# Nanobody design against a halobacterial YcfA family protein

The target was a YcfA family protein from Halobacteria, possibly a single domain of it, and the binder was a 125-residue nanobody (VHH).

Target sequence: MGRRRYSGEDVRKVLVNHGPFYVDRIRGDHYILRWEPPADHDSSSRTVPVPDHDDLSTGTLRAIGEQAGMKDFQAFLDWLDRNS

Starting nanobody: QVQLQESGGGLVQPGGSLRLSCAASGFTSSNLVMGWFRQAPGKEREFVAASDWSDGRTNYADSVKGRFTISTDNAKNTVYLQMNSLNSGDTAVYYCAANLWINGPMNLRSLYVYWGQGTQVTVSS

Predicted complex (target, then binder):
């Protein structure tokens, strides 16, 4: 199946538009996405570096999904497909 | 400030019923998935049921299908969990939670980013 492609731009846009993240900053060729809990909640913040590349590797996609909190890789890919 | 407040827990006999409520406030978006999780002593917090406020879709854990019903009152920003035919396996602290992911899986605990403080449900004879 190695034909499914995910660009960094597409992944970033889905995470921002359909997930809880915002672009915090750009560092080199990476967009640093963040979500922070409200100040009065005891929840961990999340930081998700997303490379600005045309064709992200499976390993990179897995790391992005895990850092975003989507602890099921196939669910992450399915979610990206539904919202692309 | 976002707040979730559960109520309605208590002691009930096997076969009995309870209705839990969760009042939500401080949210700025109507794209909310509200869920119920539960945690028994010595176990991990597990998914029970969820409702997407935008379209009315629901999801239930297999262990509660047919016995539990989730519903909403959007005018009161409140989600309910009607629990029927309770048994000892339902004894747990029940948590209300909110999930901000649009079109995401409803049963993944890690996507729920706001949590209430919990309400105890105890099923004993």
């Amino acid at each position: 199946m190695g034909r499914r492609r995910y660009s960094g731009e597409d992944v970033r846009k889905v995470l921002v538009n359909h997930g809880p993240f915002y672009v915090d900053r750009i560092r080199g060729d990476h967009y640093i996405l963040r979500w922070e809990p409200p100040a009065d909640h005891d929840s961990s913040s999340r930081t998700v570096p997303v490379p600005d590349h045309d064709d992200l590797s499976t390993g990179t996609l897995r790391a992005i999904g895990e850092q975003a909190g989507m602890k099921d890789f196939q669910a992450f890919l399915d979610w990206l497909d539904r919202n692309s | 400030q976002v707040q979730l407040q559960e109520s309605g827990g208590g002691l009930v006999q096997p076969g009995g019923s309870l209705r839990l409520s969760c009042a939500a406030s401080g949210f700025t978006s109507s794209n909310l998935v509200m869920g119920w999780f539960r945690q028994a002593p010595g176990k991990e917090r597990e998914f029970v049921a969820a409702s997407d406020w935008s379209d009315g879709r629901t999801n239930y854990a297999d262990s509660v299908k047919g016995r539990f019903t989730i519903s909403t009152d959007n005018a009161k920003n409140t989600v309910y969990l009607q629990m029927n035919s309770l048994n000892s396996g339902d004894t747990a602290v029940y948590y209300c939670a909110a999930n901000l992911w649009i079109n995401g899986p409803m049963n993944l605990r890690s996507l729920y980013v706001y949590w209430g403080q919990g309400t105890q449900v105890t099923v004993s004879s």

Residues are numbered sequentially along each chain, with no antibody numbering scheme. The target's site included helical residues (Asn17, His18, Ala68, Trp79, Arg82, Asn83), strand residues (Trp35, Arg46) and loop residues (Pro20, Phe21, Pro38, His41, Gly69, Met70). The starting nanobody engaged it through CDR3, where all replacements lay unless noted. None of these nanobodies was made or assayed, so all structures and binding effects are predictions.

## Leu111Thr

The Leu111Thr mutant ranked worse than the starting design. Leucine had rested against target Met70, whereas the mutant could not be placed reliably. Threonine is shorter and more polar, and probably covered the methionine poorly.

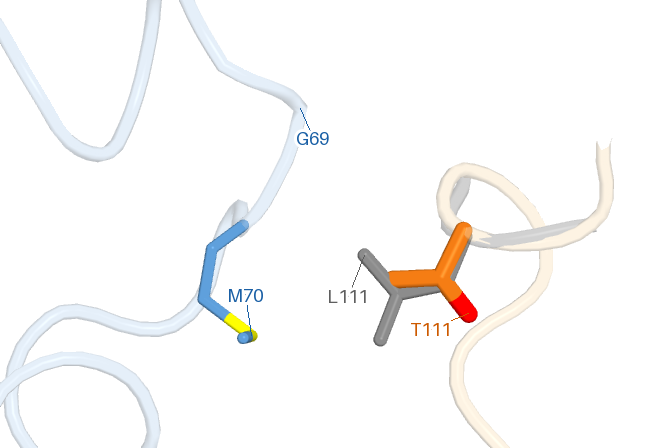
Leu111Thr overlaid on the earlier pose near target Gly69 and Met70, with the old side chain gray, the new one orange and target residues blue. The close-ups each come from a single predicted structure, whose polar contacts are dashed; a bond that most other predictions lack is treated as absent in the text.

## Trp101Phe/Ile102Lys/Asn107Gly

Trp101Phe/Ile102Lys/Asn107Gly was expected to help, and became the best design so far. Phe101 gave up tryptophan's contact with target Leu15 but stayed in the hydrophobic patch formed by Pro20, Phe21, Ala68, Met70 and Trp79. Lys102 kept isoleucine's backbone hydrogen bonds to target His18 and Trp79, still lay against His18, and added a bond to the Asn17 backbone. Position 107 made no lasting contact in either form. No single replacement could be credited.

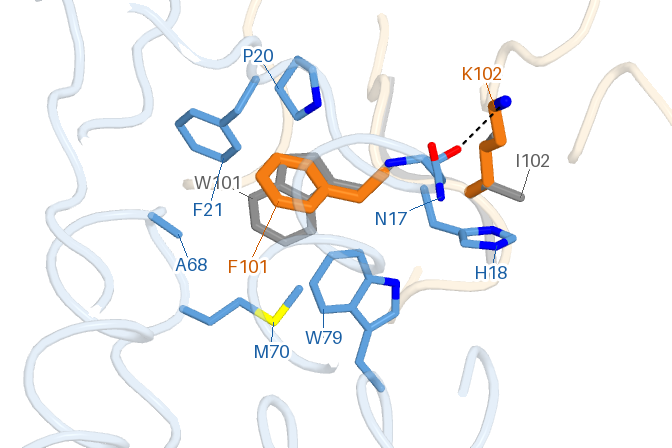
Trp101Phe and Ile102Lys with target Asn17, His18, Pro20, Phe21, Met70 and Trp79.

## Leu111Asn

With Leu111Asn, the nanobody was expected to be a weaker binder than the best design so far. Leucine had covered target Gly69 and Met70, which asparagine only grazed. New contacts by binder Leu100, Phe101 and Pro105 did not compensate, suggesting that a polar amide was a poor partner for this nonpolar surface.

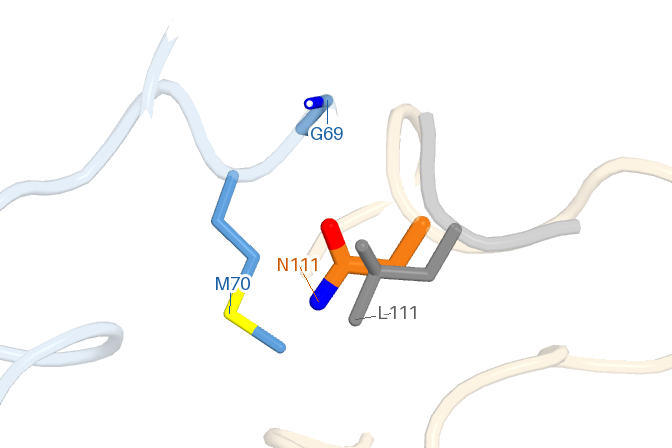
Leu111Asn beside target Gly69 and Met70.

## Val113Met

Val113Met ranked better and was carried forward. Valine had reached only target Trp35, while methionine also met Pro20 and Arg46. Binder Tyr114 gained a hydrogen bond and a nonpolar contact with Trp35 as well. The longer, flexible side chain probably filled space that valine had left open.

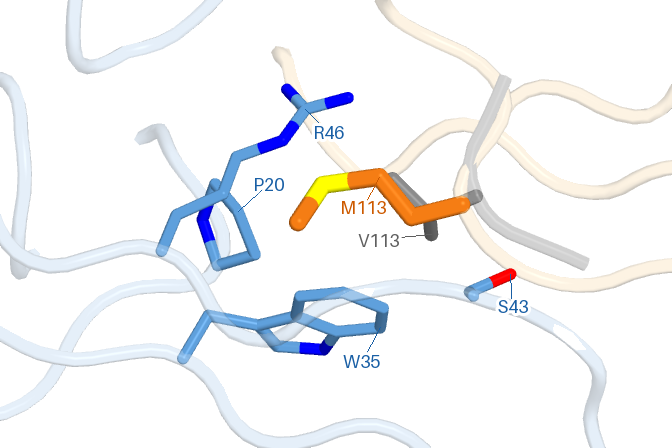
Val113Met among target Pro20, Trp35, Ser43 and Arg46.

## Leu100Thr/Asn103Thr/Leu108Phe

Leu100Thr/Asn103Thr/Leu108Phe was expected to hurt badly, and gave no dependable model of the complex. Leu100 had leaned on target Pro20, Asn103 had hydrogen-bonded to Arg82 and Asn83, and Leu108 had only brushed Gly69. The two threonines altered established contacts and were the likelier causes, though neither was tried alone.

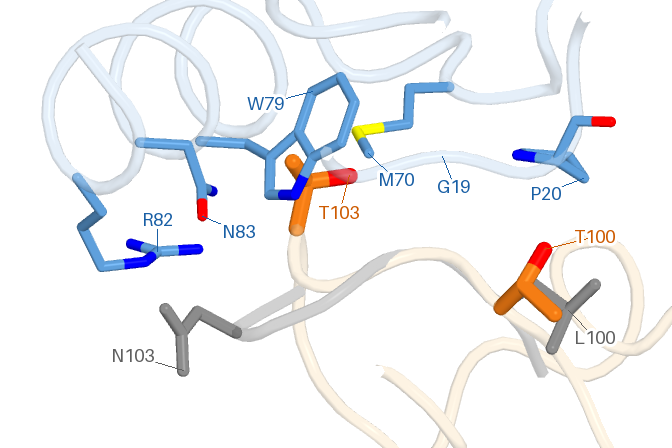
Leu100Thr and Asn103Thr overlaid on the earlier pose near target Pro20, Arg82 and Asn83.

## Tyr114Ile

The Tyr114Ile mutant ranked far better and became the best design so far. Isoleucine kept tyrosine's contacts with target Trp35, Pro38 and His41, without the hydrogen bond to Trp35. Binder Leu100 now reached Trp35 too, while backbone bonds from binder Lys102 to target Asn83 and from binder Trp115 to target His41 disappeared. A compact aliphatic group may have fitted better among these rings, but the contacts did not explain so large a gain.

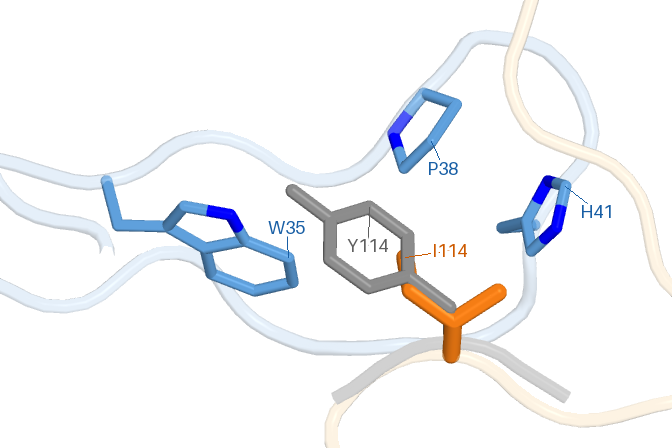
Tyr114Ile against target Trp35, Pro38 and His41.

## Ser29Leu/Met106Leu/Ile114Tyr

A weaker binder was expected from Ser29Leu/Met106Leu/Ile114Tyr. Positions 29, in CDR1, and 106 had no stable target contact before or after. The restored tyrosine met target Pro38 and His41 but missed Trp35, and binder Arg57 came near the like-charged target Arg82. The result agreed with a preference for isoleucine at 114, although the other replacements may have contributed.

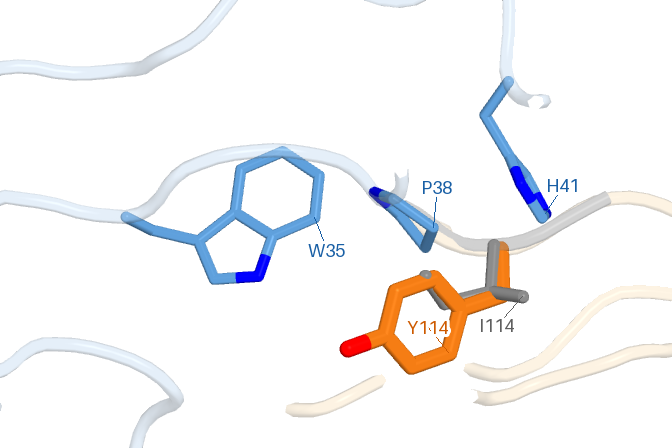
Ile114Tyr with target Trp35, Pro38 and His41.

## Leu111Thr in the Ile114 background

Leu111Thr, now made in the best design so far, ranked far worse. Leucine's contact with target Met70 vanished, threonine found no lasting partner, and the nanobody bound in a different orientation in the model. Leu111 therefore seemed to help hold the loop in place, despite its small footprint.

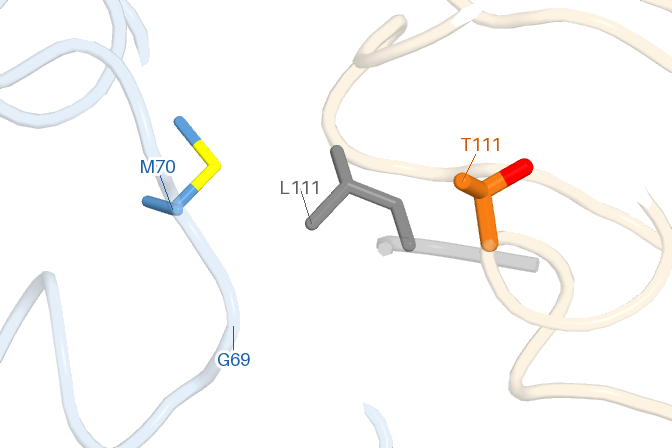
Leu111Thr with target Gly69 and Met70.

## Asn103Gln

Asn103Gln was expected to give a much weaker binder. Asparagine had bonded to target Asn83 through its side chain and to Arg82 through its backbone. In a changed pose, glutamine instead bonded to the backbones of target Gly69 and Lys71 and lay against Met70. The same amide, one carbon further out, apparently could not keep the original geometry.

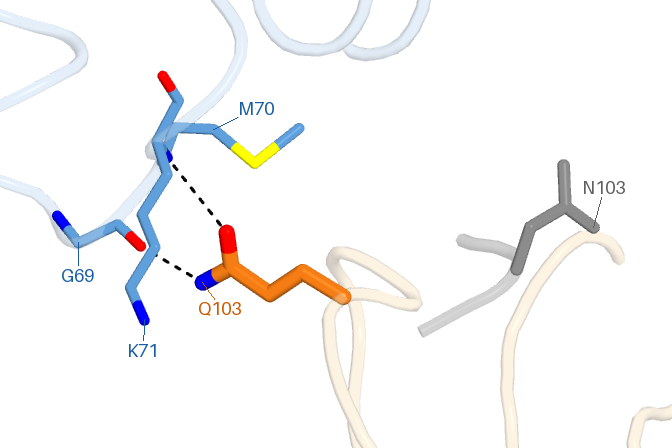
Asn103Gln near target Gly69, Met70 and Lys71, with the old binder overlaid on the new pose.

## Asn103Ala

Asn103Ala ranked far below the best design so far, and its placement was uncertain. Alanine has no side-chain group to bond with target Asn83. Together with the glutamine result, this suggested that position 103 needed both asparagine's polarity and its length.

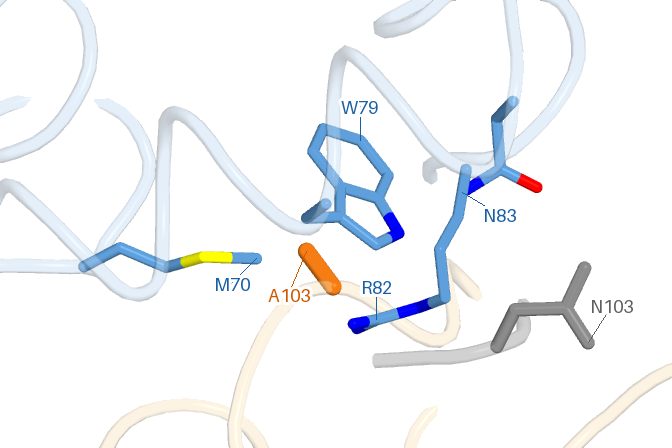
Asn103Ala overlaid on the earlier pose near target Trp79, Arg82 and Asn83.

## Lys102Gly

Lys102Gly was expected to hurt severely, leaving no trustworthy pose. Lysine had lain along target His18 and bonded to the Asn17 backbone, while its own backbone bonded to His18 and Trp79. Glycine could make those last bonds in principle, but it offers no side chain and may have left the loop too flexible.

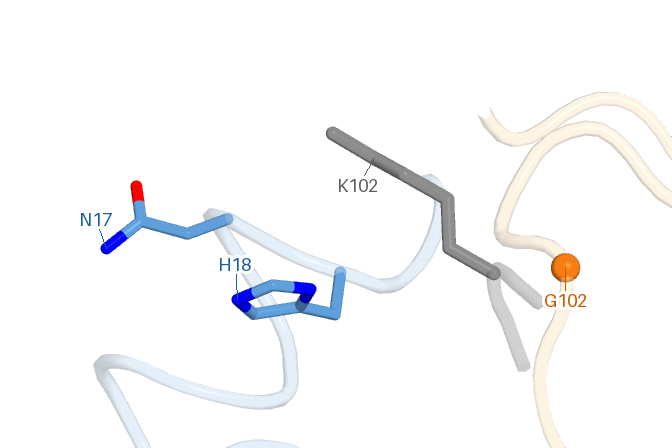
Lys102Gly overlaid on the earlier pose beside target Asn17 and His18.

## Lys102Asn/Ser110Gln/Leu111Trp

The Lys102Asn/Ser110Gln/Leu111Trp mutant ranked far worse and had no well-defined position on the target. Besides Lys102 at target His18 and Leu111 at Met70, it replaced Ser110, which had hydrogen-bonded to target Arg46 and Gly69. Larger residues at 110 and 111 may have crowded this close approach, but the three effects could not be separated.

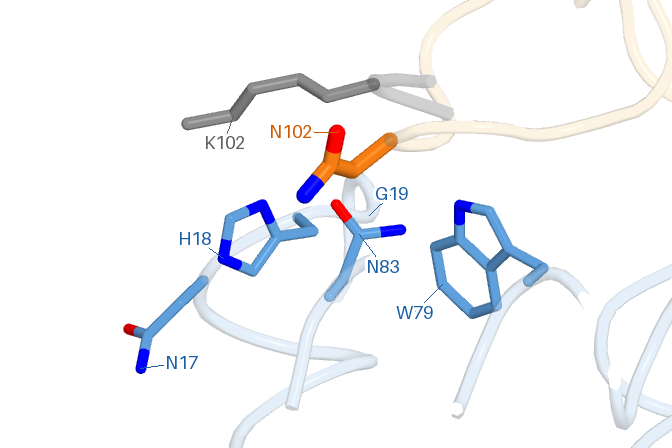
Lys102Asn overlaid on the earlier pose near target Asn17, His18 and Trp79.

## Leu100Trp

Leu100Trp was expected to weaken binding. Leucine had touched both target Pro20 and Trp35, whereas tryptophan kept only Pro20. A new contact between binder Ser110 and target Lys71 did not make up the difference. The rigid indole was probably the wrong shape to bridge the two rings.

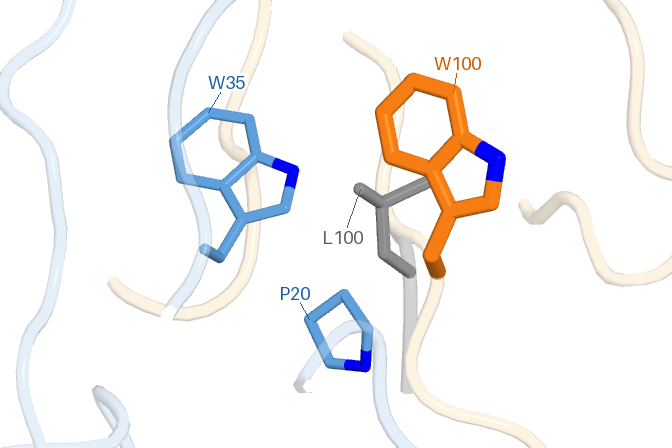
Leu100Trp with target Pro20 and Trp35.

## Leu100Met/Phe101Met/Leu111Val

Leu100Met/Phe101Met/Leu111Val ranked worse. Met100 and Val111 kept the leucines' partners, and Met101 stayed in the target's hydrophobic patch, losing Pro20 and picking up Ala68. A few contacts formed elsewhere, but binder Asn103 lost its bond to target Asn83. Hydrophobicity alone seemed insufficient, perhaps because these shapes shifted the loop.

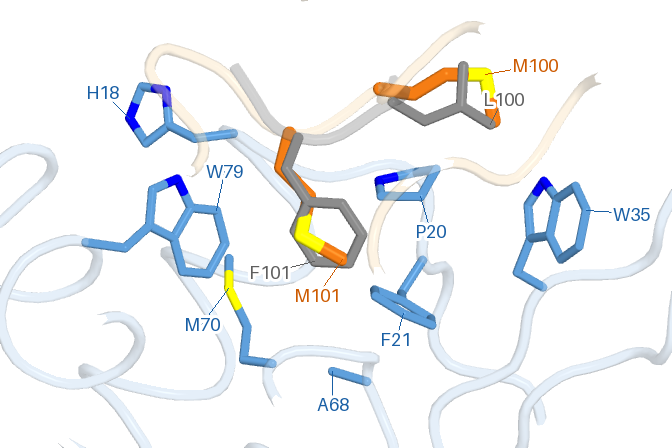
Leu100Met and Phe101Met among target Pro20, Phe21, Trp35, Ala68, Met70 and Trp79.

## Phe101Thr/Lys102Ser/Leu111Ala

A far weaker binder was expected from Phe101Thr/Lys102Ser/Leu111Ala, which could not be positioned with confidence. All three side chains became smaller. Removing the ring from the target's Pro20, Phe21, Met70 and Trp79 patch, along with the leucine from Met70, probably sacrificed much of the buried nonpolar surface.

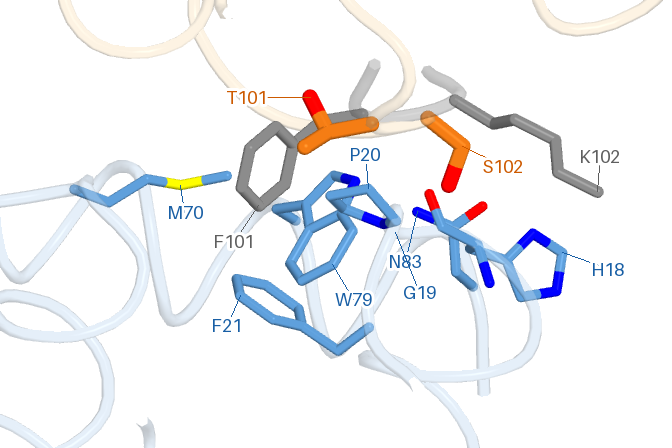
Phe101Thr and Lys102Ser overlaid on the earlier pose near target His18, Pro20, Phe21 and Trp79.

## Lys102Ser

Lys102Ser alone ranked about level with the best design so far and was not adopted. Serine kept the backbone bonds to target His18 and Trp79. It lost lysine's bond to Asn17 and its nonpolar contact with His18, but added hydrogen bonds to the His18 backbone and side chain. Neither length nor charge seemed essential here, which pointed to positions 101 and 111 as the problem in the preceding mutant.

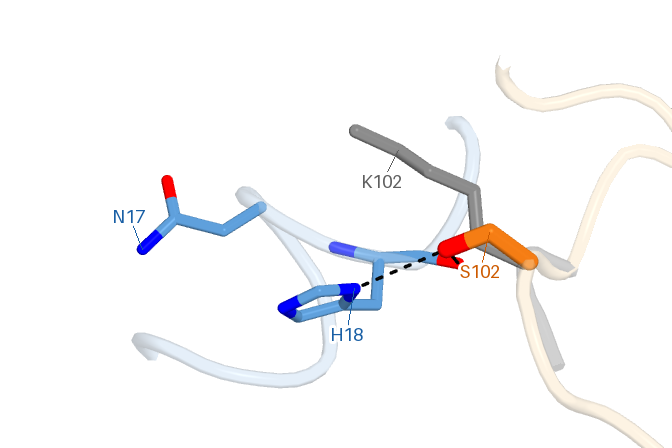
Lys102Ser beside target Asn17 and His18.

## Lys102Leu/Asn103Trp/Gly104Gln

Lys102Leu/Asn103Trp/Gly104Gln was expected to hurt greatly. The pose changed, with Leu102 leaving target His18 for Trp35 and Arg46. Trp103 lost asparagine's bonds to target Arg82 and Asn83 and only skimmed Lys71, while position 104 traded faint contacts with Trp79 and Arg82 for faint ones with Trp35 and His41. Losing Asn103 may have been enough, given the single replacements there.

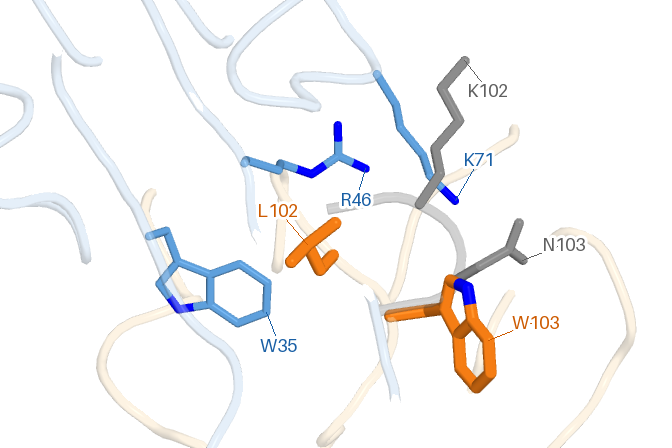
Lys102Leu and Asn103Trp near target Trp35, Arg46 and Lys71, with the old binder overlaid on the new pose.

## Leu100Phe/Phe101Leu/Pro105Asn

Leu100Phe/Phe101Leu/Pro105Asn ranked far worse, with no reliable arrangement of the complex. It swapped the aliphatic and aromatic residues flanking target Pro20 and removed a proline that had lightly touched target Met70, Ala75 and Arg82. Poorer fit or a looser loop could each have been responsible.

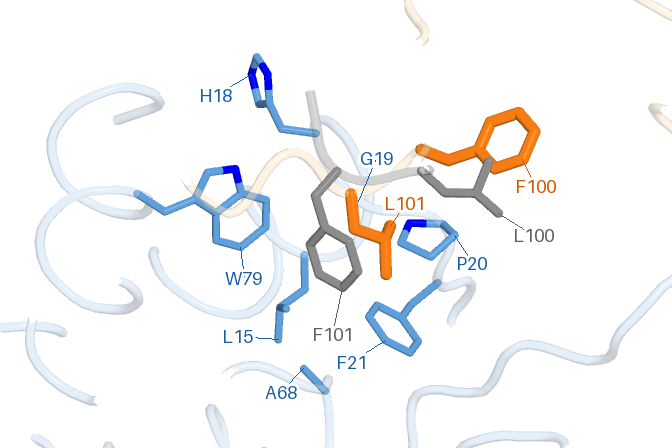
Leu100Phe and Phe101Leu overlaid on the earlier pose near target Pro20, Phe21 and Trp79.

## Leu100Ala

The Leu100Ala mutant was expected to be a much weaker binder. Alanine lost target Trp35 and made only glancing contact with His18, Gly19 and Pro20, although binder Trp115 regained its backbone bond to target His41. With tryptophan also disfavored, the position seemed to need a medium-sized side chain that could span Pro20 and Trp35.

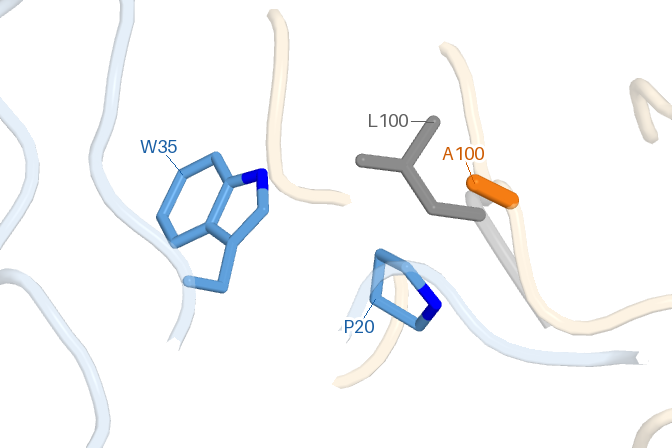
Leu100Ala with target Pro20 and Trp35.

## The resulting nanobody

The best design overall carried Trp101Phe/Ile102Lys/Asn107Gly/Val113Met/Tyr114Ile. It ranked far better than the starting nanobody, and its interface was predicted with confidence.

Final sequence: QVQLQESGGGLVQPGGSLRLSCAASGFTSSNLVMGWFRQAPGKEREFVAASDWSDGRTNYADSVKGRFTISTDNAKNTVYLQMNSLNSGDTAVYYCAANLFKNGPMGLRSLYMIWGQGTQVTVSS

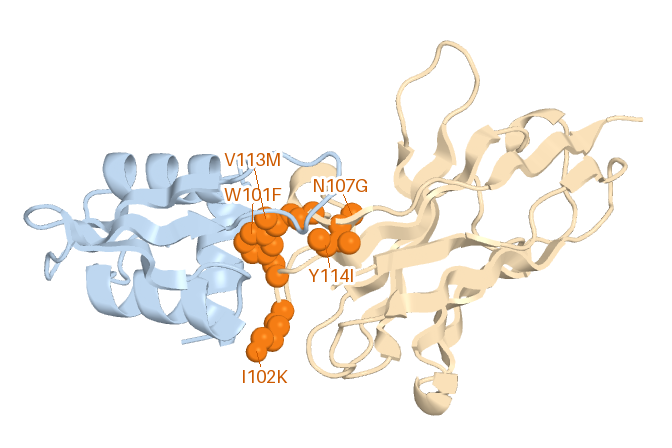
The whole final complex, with the target pale blue, the binder pale orange and side chains that differ from the start as orange spheres.

## What this target wants from a binder

The predictions favored a CDR3 with closely fitting hydrophobic side chains. Phe101 occupied the target's Pro20, Phe21, Met70 and Trp79 patch, Leu100 bridged Pro20 and Trp35, and Leu111 covered Met70. Around target Trp35, long, flexible methionine was preferred to valine at 113, and isoleucine to tyrosine at 114.

Hydrogen bonds carried the rest of the modelled interface. Position 103 called for asparagine, facing target Arg82 and Asn83. Position 102 bonded to target His18 and Trp79 through its backbone and accepted lysine or serine. Ser110 bonded to target Arg46 and Gly69, but was never varied alone.

The predictions argued against glycine at 102, a longer amide or alanine at 103, polar residues at 111, and either very small or very bulky side chains at 100.